The target was the CRISPR-associated endoribonuclease Cas2 from Desulfobacter.

Target sequence (residues written without a prefix): MFFLVCFDIVDNRVRYRVVKILKGYGTRVQKSVFECANMTEYKFMKMQSDLEEIIDHGEDTIRYYPLCKHCVGQVEFSGTGNPPNTRAYSVL

Starting antibody Fv (heavy chain H: and light chain L:, each numbered sequentially): VH: QVHLQQSGAELMKPGASVKISCKATGYTGGFSFIEWVKQRPGHGLEWLGEIDREDSYTHYNEKFKGKATFTTDTSSNTAYMQLSSLTSEDSAVYYCSRDRLSIFFAYWGQGTSVTVSS VL: DIVMTQATPSIPVTPGESVSISCRSNKSRGDSDGAKRTYWFLQRPGQSPRLLIFRGSNRASGVPDRFSGSGSGTAFTLRISRVEAADVGIYFCLQNYSSLDTFGAGTKLELK

Modelled complex:
């Protein structure tokens, strides 16, 4: 599965920890946006559980957008950036 | 199995600076944050702030910004705290503490006593 | 400023009794789940603090199940069943709010 993960974290200390966790699951493509490719249901549930334990549920949000394979292949960008990585981790 | 070894007691003059070390041994997977805590007799515990050992990202309690400065040496697995412009109010025991993943203050050093003579 | 209040500075107990240690936040803003931000520590005489309870009710490794944390809103409790001599020391609460960790002043547990 492919997830676009977008977050709005109020506290800088909490935001830093959210970023550290997400770096274990995907690639940071924008300041508050990660692309998490090749996610199993287990990996997704683990990631979500870890994030829910550290955010403030009263002021923070994280959104998980599942993207289909076709839609991922059609992603466009302007400025600096790279196409989505749709394979098993290949950032070497 | 994580052990935090702090540097020894310090006797300091007013206006000086002191640097306290905190060396971690054992496996330290997950988050690599070191927390710094001050304990004065009769005043309980005060959080000074934190540093990520891996990339030196810091977050300070506003009360201690400018008083305390955190650094790290990744090659020796050691974190440091420098206290500047020492006064008698800086006389305390200072602890380093390490987080474990999302668990704050999971492990504690033995403490370092700083005494500032008037 | 955020303040954590432990209103009782000392609690005398007899071994085998149960005791509750209270902690209260003055927080008036934004955080809807203060219980999940509460930590408890024990500092035995001459020792460093030790984590007992994290995120409200989770026991740290090696902490017996006679220690339990609970609370809601701005009021939090550490309960110790069947107090033992090794339980003497100062108990601190902590709240991990947004940008600040705030400790209570401590509650000393003493044997009668």
């Amino acid at each position: 599965m492919f997830f676009l993960v977008c977050f709005d974290i109020v506290d800088n200390r909490v935001r830093y920890r959210v970023v550290k966790i997400l770096k274990g699951y995907g690639t940071r493509v924008q300041k508050s946006v990660f692309e998490c490719a090749n996610m199993t249901e287990y990996k997704f549930m683990k990631m979500q559980s870890d994030l829910e334990e550290i955010i403030d549920h009263g002021e923070d949000t994280i959104r998980y957008y599942p993207l289909c394979k076709h839609c991922v292949g059609q992603v466009e960008f302007s400025g600096t950036g790279n196409p989505p990585n749709t394979r098993a981790y290949s950032v070497l | 199995q994580v052990h935090l070894q702090q540097s020894g007691a310090e006797l300091m003059k007013p206006g000086a600076s002191v640097k306290i070390s905190c060396k971690a041994t054992g496996y330290t997977g997950g988050f690599s944050f070191i927390e710094w805590v001050k304990q004065r007799p009769g005043h309980g515990l005060e959080w000074l702030g934190e540093i990520d050992r891996e990339d030196s990202y810091t977050h300070y309690n506003e009360k201690f910004k400018g008083k305390a400065t955190f650094t790290t040496d990744t090659s020796s697995n050691t974190a440091y705290m420098q206290l500047s412009s020492l006064t008698s109010e800086d006389s305390a025991v200072y602890y380093c503490s390490r987080d474990r993943l999302s668990i704050f203050f999971a492990y504690w050093g033995q403490g370092t006593s700083v005494t500032v003579s008037s | 400023d955020i303040v954590m209040t432990q209103a009782t500075p000392s609690i005398p107990v007899t071994p085998g009794e149960s005791v509750s240690i209270s902690c209260r936040s003055n927080k008036s803003r934004g955080d809807s789940d203060g219980a999940k931000r509460t930590y408890w520590f024990l500092q035995r005489p001459g020792q460093s603090p030790r984590l007992l309870i994290f995120r409200g009710s989770n026991r740290a490794s090696g902490v017996p199940d006679r220690f339990s944390g609970s609370g809601s809103g701005t009021a939090f409790t550490l309960r110790i069943s069947r107090v033992e001599a090794a339980d003497v020391g100062i108990y601190f609460c902590l709240q991990n709010y947004s940008s600040l960790d705030t400790f209570g002043a401590g509650t000393k547990l003493e044997l009668k």

All structures were computed rather than measured, and each substitution's effect was inferred from how a prediction model scored the interface.

Step 1 combined H:D55E in CDR-H2 with L:K36R in CDR-L1, and the variant ranked higher than the starting design. H:D55 had hydrogen-bonded to Y16. The glutamate, one carbon longer, kept that bond and also formed salt bridges with K20 and K23. L:K36 had made no steady contact, whereas the arginine hydrogen-bonded to H57 and the backbone of E52. Extra reach plausibly helped at both sites, although H:F31 lost its packing against R17. The pair was kept in the working design.

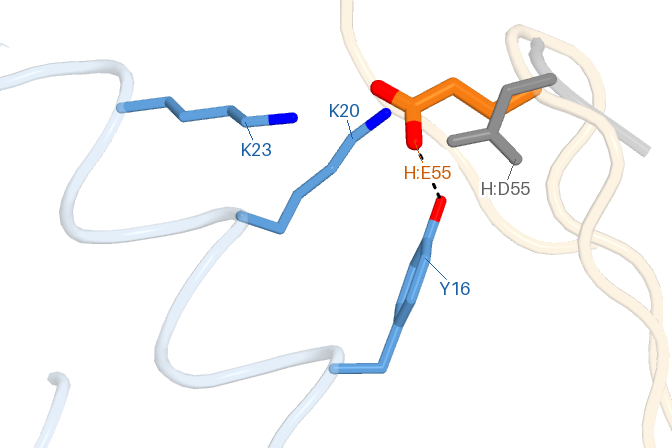
H:D55E beside Y16, K20 and K23, with the old side chain in gray, the new one in orange and target residues in blue. The close-ups each come from a single predicted structure, whose polar contacts are dashed; a bond that most other predictions lack is treated as absent in the text.

In step 2, H:E50Y in CDR-H2 and H:S102N in CDR-H3 together underperformed the working design in silico. H:E50 had lain against R13 and formed salt bridges with both R13 and R17, while H:S102 only grazed E53 and I54. The variant could not be placed reliably on the target, so its contacts were unknown. Replacing a carboxylate between two arginines with a bulky neutral ring seemed the likelier cause, but the substitutions were not tested apart. Neither was kept.

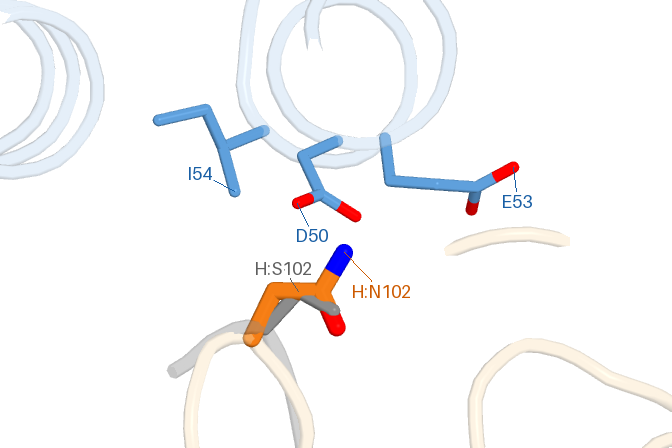
H:S102N near D50, E53 and I54, with the variant laid onto the earlier design's pose.

Step 3 made the single CDR-L1 substitution L:D33E, which was superior by the score. The aspartate had sat close to the like-charged D56, and so did the glutamate. Elsewhere, the salt bridge from H:E55 to K23 dropped out. A longer, more flexible side chain might accommodate the repulsion more easily, but the contacts did not explain the gain. L:E33 joined the working design.

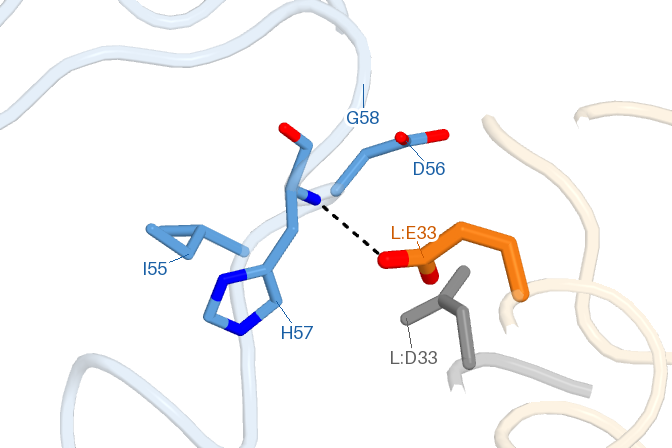
L:D33E next to the target loop containing I55, D56, H57 and G58.

Step 4 paired two CDR-H3 substitutions, H:D99H and H:S102A, and ranked lower. H:D99 had made a salt bridge with R17, which the histidine reduced to a hydrogen bond. At H:102, the serine's packing on I54 gave way to alanine contact with E53. Histidine is mostly uncharged at neutral pH, so weaker charge pairing with R17 was a reasonable explanation, though the missing serine hydroxyl could also have mattered. Both were discarded.

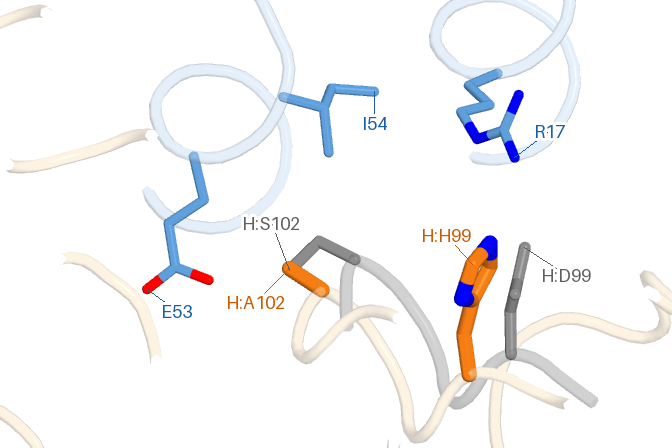
H:S102A and H:D99H with R17, E53 and I54.

With H:Y57W in CDR-H2 and H:S102T in CDR-H3, step 5 outperformed the working design in silico. H:Y57 had rested on Y16 alone, and the larger indole covered both Y16 and R13. Threonine, which adds a methyl while retaining the hydroxyl, extended the packing at H:102 from I54 to D50 and E53 and hydrogen-bonded to E53. Each substitution broadened an existing contact, so either or both could have produced the gain. They were carried forward together.

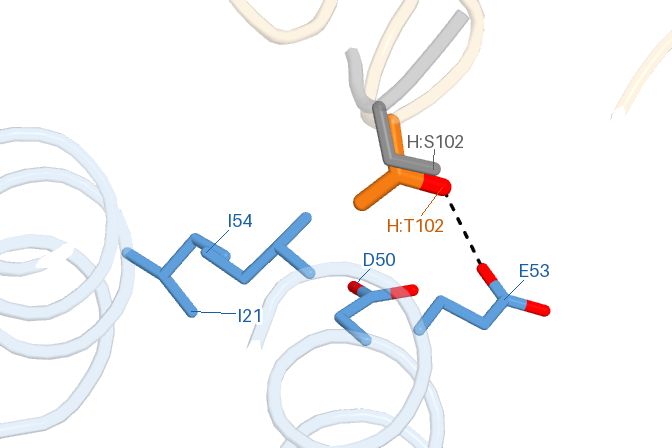
H:S102T among I21, D50, E53 and I54.

Step 6 introduced H:E50S, H:D99Y and, in CDR-L2, L:R55N, a combination that was far inferior by the score. All three original residues had formed salt bridges: H:E50 with R13 and R17, H:D99 with R17, and L:R55 with E53, against which it also packed. Every replacement was neutral, and the prediction gave no trustworthy pose. Since variants with a large or a small neutral residue at H:50 had both fared poorly, charge looked more important there than size, although other substitutions accompanied each. The working design stayed as it was.

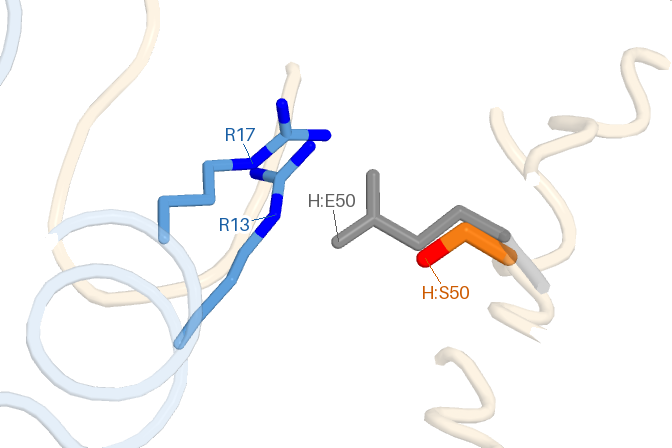
H:E50S beside R13 and R17, with the variant laid onto the earlier design's pose.

Step 7, H:E54N in CDR-H2 with H:F104I in CDR-H3, ranked about level with the working design. The salt bridge from H:E54 to K20 dwindled to a marginal contact. H:F104 had packed against R13 and R17, while the isoleucine touched nothing consistently, and L:E33 also stopped packing on D56. That these losses cost so little suggested that neither the acid at H:54 nor the ring at H:104 was essential. The pair was not adopted.

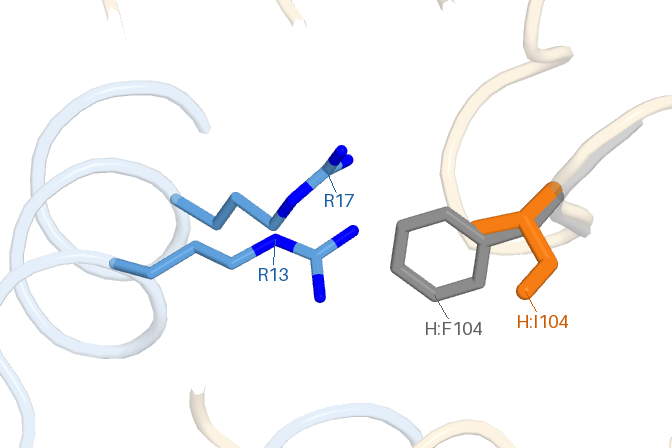
H:F104I near R13 and R17.

The CDR-H3 substitutions of step 8, H:L101V and H:F104L, were expected to help. H:L101 had lacked a steady contact, but the shorter, branched valine packed on I21, a good hydrophobic match. The leucine at H:104 only brushed R13 and R17, where phenylalanine had packed, and L:S98 gained a backbone hydrogen bond with R13. Smaller side chains may have let the loop settle more closely, though neither substitution could be credited alone. Both entered the working design.

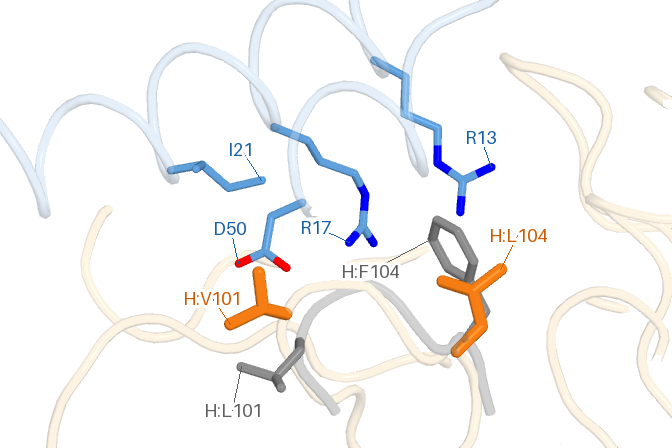
H:L101V and H:F104L with R13, R17, I21 and D50.

Step 9 tried H:E55L and L:R36I, and the variant ranked far lower. In the working design, H:E55 hydrogen-bonded to Y16 and again paired with K23, while L:R36 donated hydrogen bonds to the backbone of E52 and E53. The aliphatic replacements could do none of this. Leucine made only slight contact with Y16 and K20, and isoleucine with H57. H:F31 regained its packing on R17, evidently too little to compensate. These sites appeared to suit long polar side chains, and the substitutions were dropped.

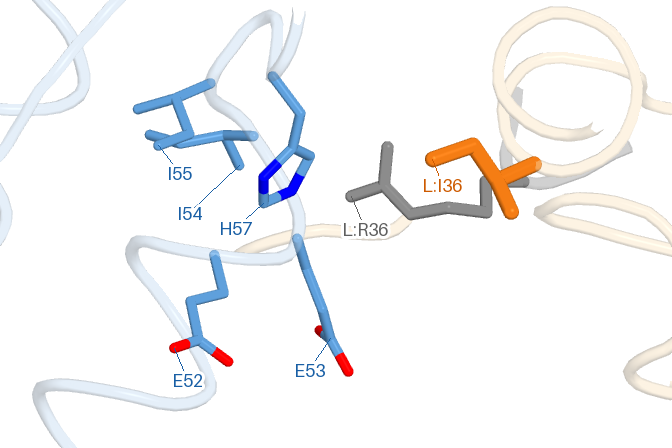
L:R36I facing E52, E53, I54, I55 and H57.

In step 10, H:F33S in CDR-H1 and L:S98D in CDR-L3 underperformed by a wide margin in silico. H:F33 had packed on Y16 and R17, and the serine had no stable contact. L:S98 had packed on D11 and made a backbone hydrogen bond with R13, whereas the aspartate scarcely met D11, whose charge it shared. The disruption spread: H:D52 and H:E55 lost their hydrogen bonds to Y16, and H:W57 came away from R13. New contacts from L:R36 to H57 and from L:S99 to D11 and R13 did not make up for this. The missing ring, the added repulsion or both may have shifted the pose, and neither substitution was retained.

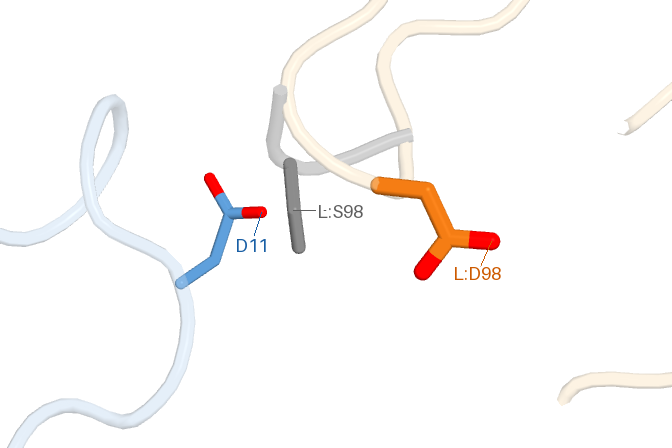
L:S98D beside D11, with the old binder laid onto the new pose.

Step 11 brought together H:F31W in CDR-H1, H:W57T and L:R36V, which were expected to hurt considerably. The tryptophan at H:31 kept the phenylalanine's packing on K20 and I21 and added R17. Threonine at H:57 packed on Y16 and hydrogen-bonded to it, but no longer reached R13. Valine at L:36 lost the arginine's bonds to the backbone of E52 and E53 and made no steady contact. H:H59 picked up Y16, while L:S98 lost its bond with R13. The losses at H:57 and L:36 offered the simplest explanation, leaving the merit of H:F31W unresolved. All three were set aside.

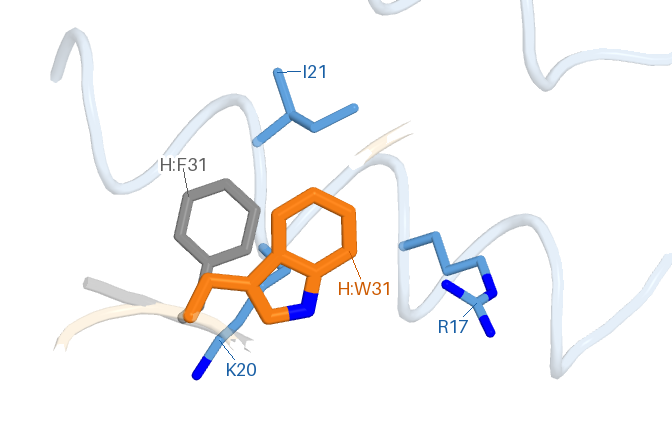
H:F31W against R17, K20 and I21.

For step 12, the substitutions were H:W57V and H:T102H, and the result was far inferior by the score. Valine still packed on Y16 but, unlike tryptophan, missed R13. Histidine touched only E53, giving up the threonine's hydrogen bond to that residue and its packing on D50 and I54. As in step 11, H:H59 gained Y16 and L:S98 lost its bond with R13, which hinted that shrinking H:57 altered the fit nearby. L:R36 also gained a hydrogen bond to H57. The working design kept H:W57 and H:T102.

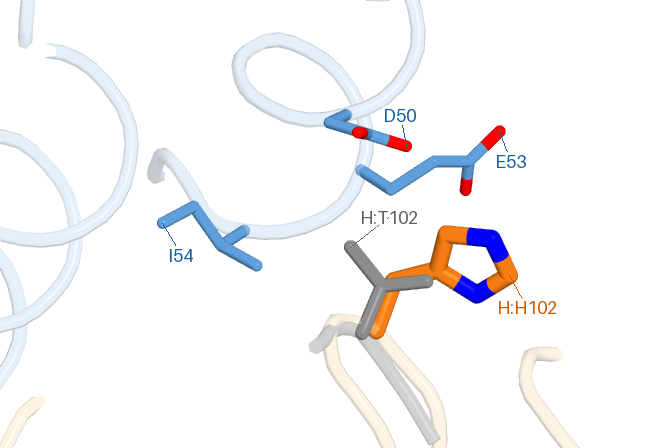
H:T102H near D50, E53 and I54.

Step 13 combined H:G30T in CDR-H1, H:R53L in CDR-H2 and L:R37K in CDR-L1, and it ranked higher. The threonine just reached K20, where glycine had made no steady contact, and neither residue at H:53 engaged the target. L:R37 had hydrogen-bonded to the backbone of I55 alone, but the lysine bonded to the backbones of E53, I54 and I55. Its compact ammonium group seemed well suited to the carbonyls exposed where this helix ends. That was the clearest gain in contacts, although removing a positive charge at H:53, in a loop facing basic residues, might also have contributed. H:T102 lost its hydrogen bond to E53. All three substitutions were carried forward.

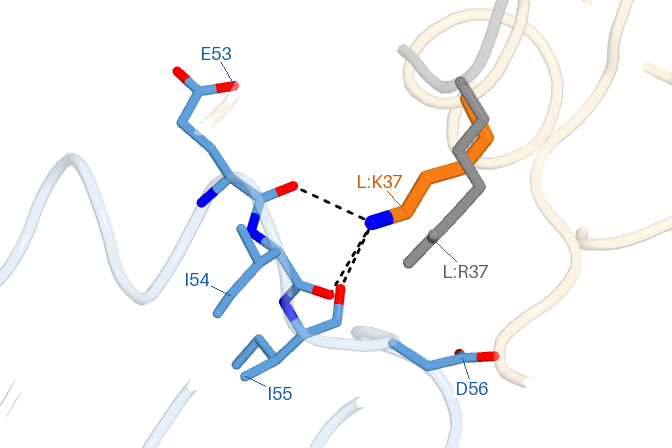
L:R37K beside E53, I54, I55 and D56.

Step 14, with L:S32A in CDR-L1 and L:N96D in CDR-L3, was roughly equal to the working design by the score. Neither serine nor alanine at L:32 made a steady contact. L:N96 had been at the fringe of R13, and the aspartate formed a salt bridge with it. R13 already paired with H:E35, H:E50 and L:D101, so another acid may have had little to add. The pair was not kept.

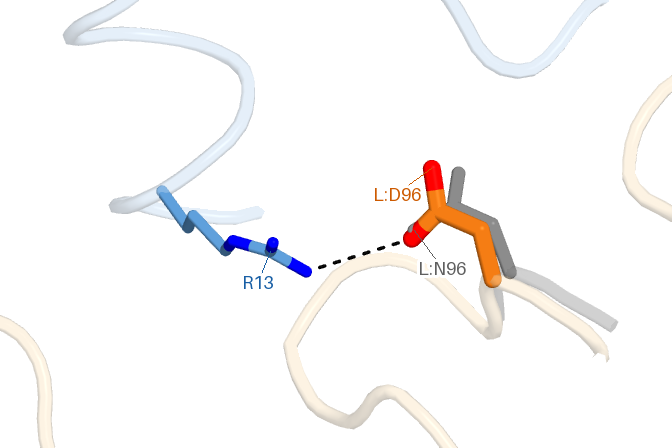
L:N96D next to R13.

Step 15 tested H:E54N alone, and it was expected neither to help nor to hurt appreciably. As in step 7, the salt bridge with K20 faded to a glancing contact. K20 also had H:D52 as a partner, which probably made this bridge dispensable. The working design retained H:E54.

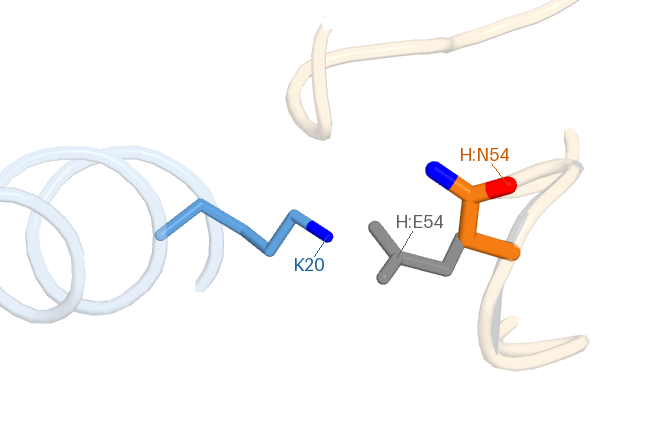
H:E54N near K20.

The best design overall was the one from step 13, which ranked far higher than the start and had a confidently predicted interface. It carried H:G30T, H:R53L, H:D55E, H:Y57W, H:L101V, H:S102T, H:F104L, L:D33E, L:K36R and L:R37K.

Final sequence: VH: QVHLQQSGAELMKPGASVKISCKATGYTGTFSFIEWVKQRPGHGLEWLGEIDLEESWTHYNEKFKGKATFTTDTSSNTAYMQLSSLTSEDSAVYYCSRDRVTILFAYWGQGTSVTVSS VL: DIVMTQATPSIPVTPGESVSISCRSNKSRGDSEGARKTYWFLQRPGQSPRLLIFRGSNRASGVPDRFSGSGSGTAFTLRISRVEAADVGIYFCLQNYSSLDTFGAGTKLELK

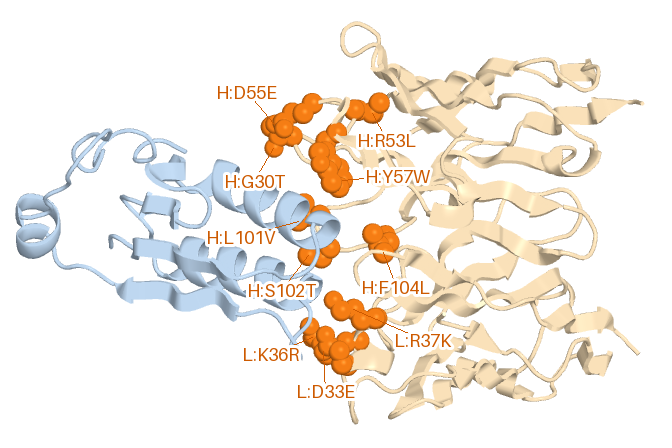
The whole final complex, with the target in pale blue, the binder in pale orange and side chains that differ from the start as orange spheres.

The predictions favored a binder that met the target's basic helix with acids and aromatic rings. H:E35, H:E50, H:D99 and L:D101 paired with R13 and R17, while H:D52 and H:E55 engaged Y16 and the neighboring lysines. H:F31, H:F33, H:W47 and H:W57 packed along the same helix, and the small hydrophobic H:V101 met I21. On the acidic stretch from D50 to D56, the preferred partners were a compact threonine at H:102 and basic light-chain residues: L:R55 for E53, L:R29 for D56, and L:R36 and L:K37 for the backbone at the helix end. L:E33 was preferred to aspartate despite lying near D56. By contrast, H:54 tolerated losing its charge, H:104 did not need a ring, and an extra acid for R13 brought no evident gain.

The things to avoid were inferred from combined substitutions, so each was less certain individually. The predictions disfavored neutralizing H:E50, H:D99 or L:R55, putting aliphatic residues at H:55 or L:36, shrinking the rings at H:33 or H:57, crowding H:102 with a larger side chain, and placing an acid at L:98 beside D11.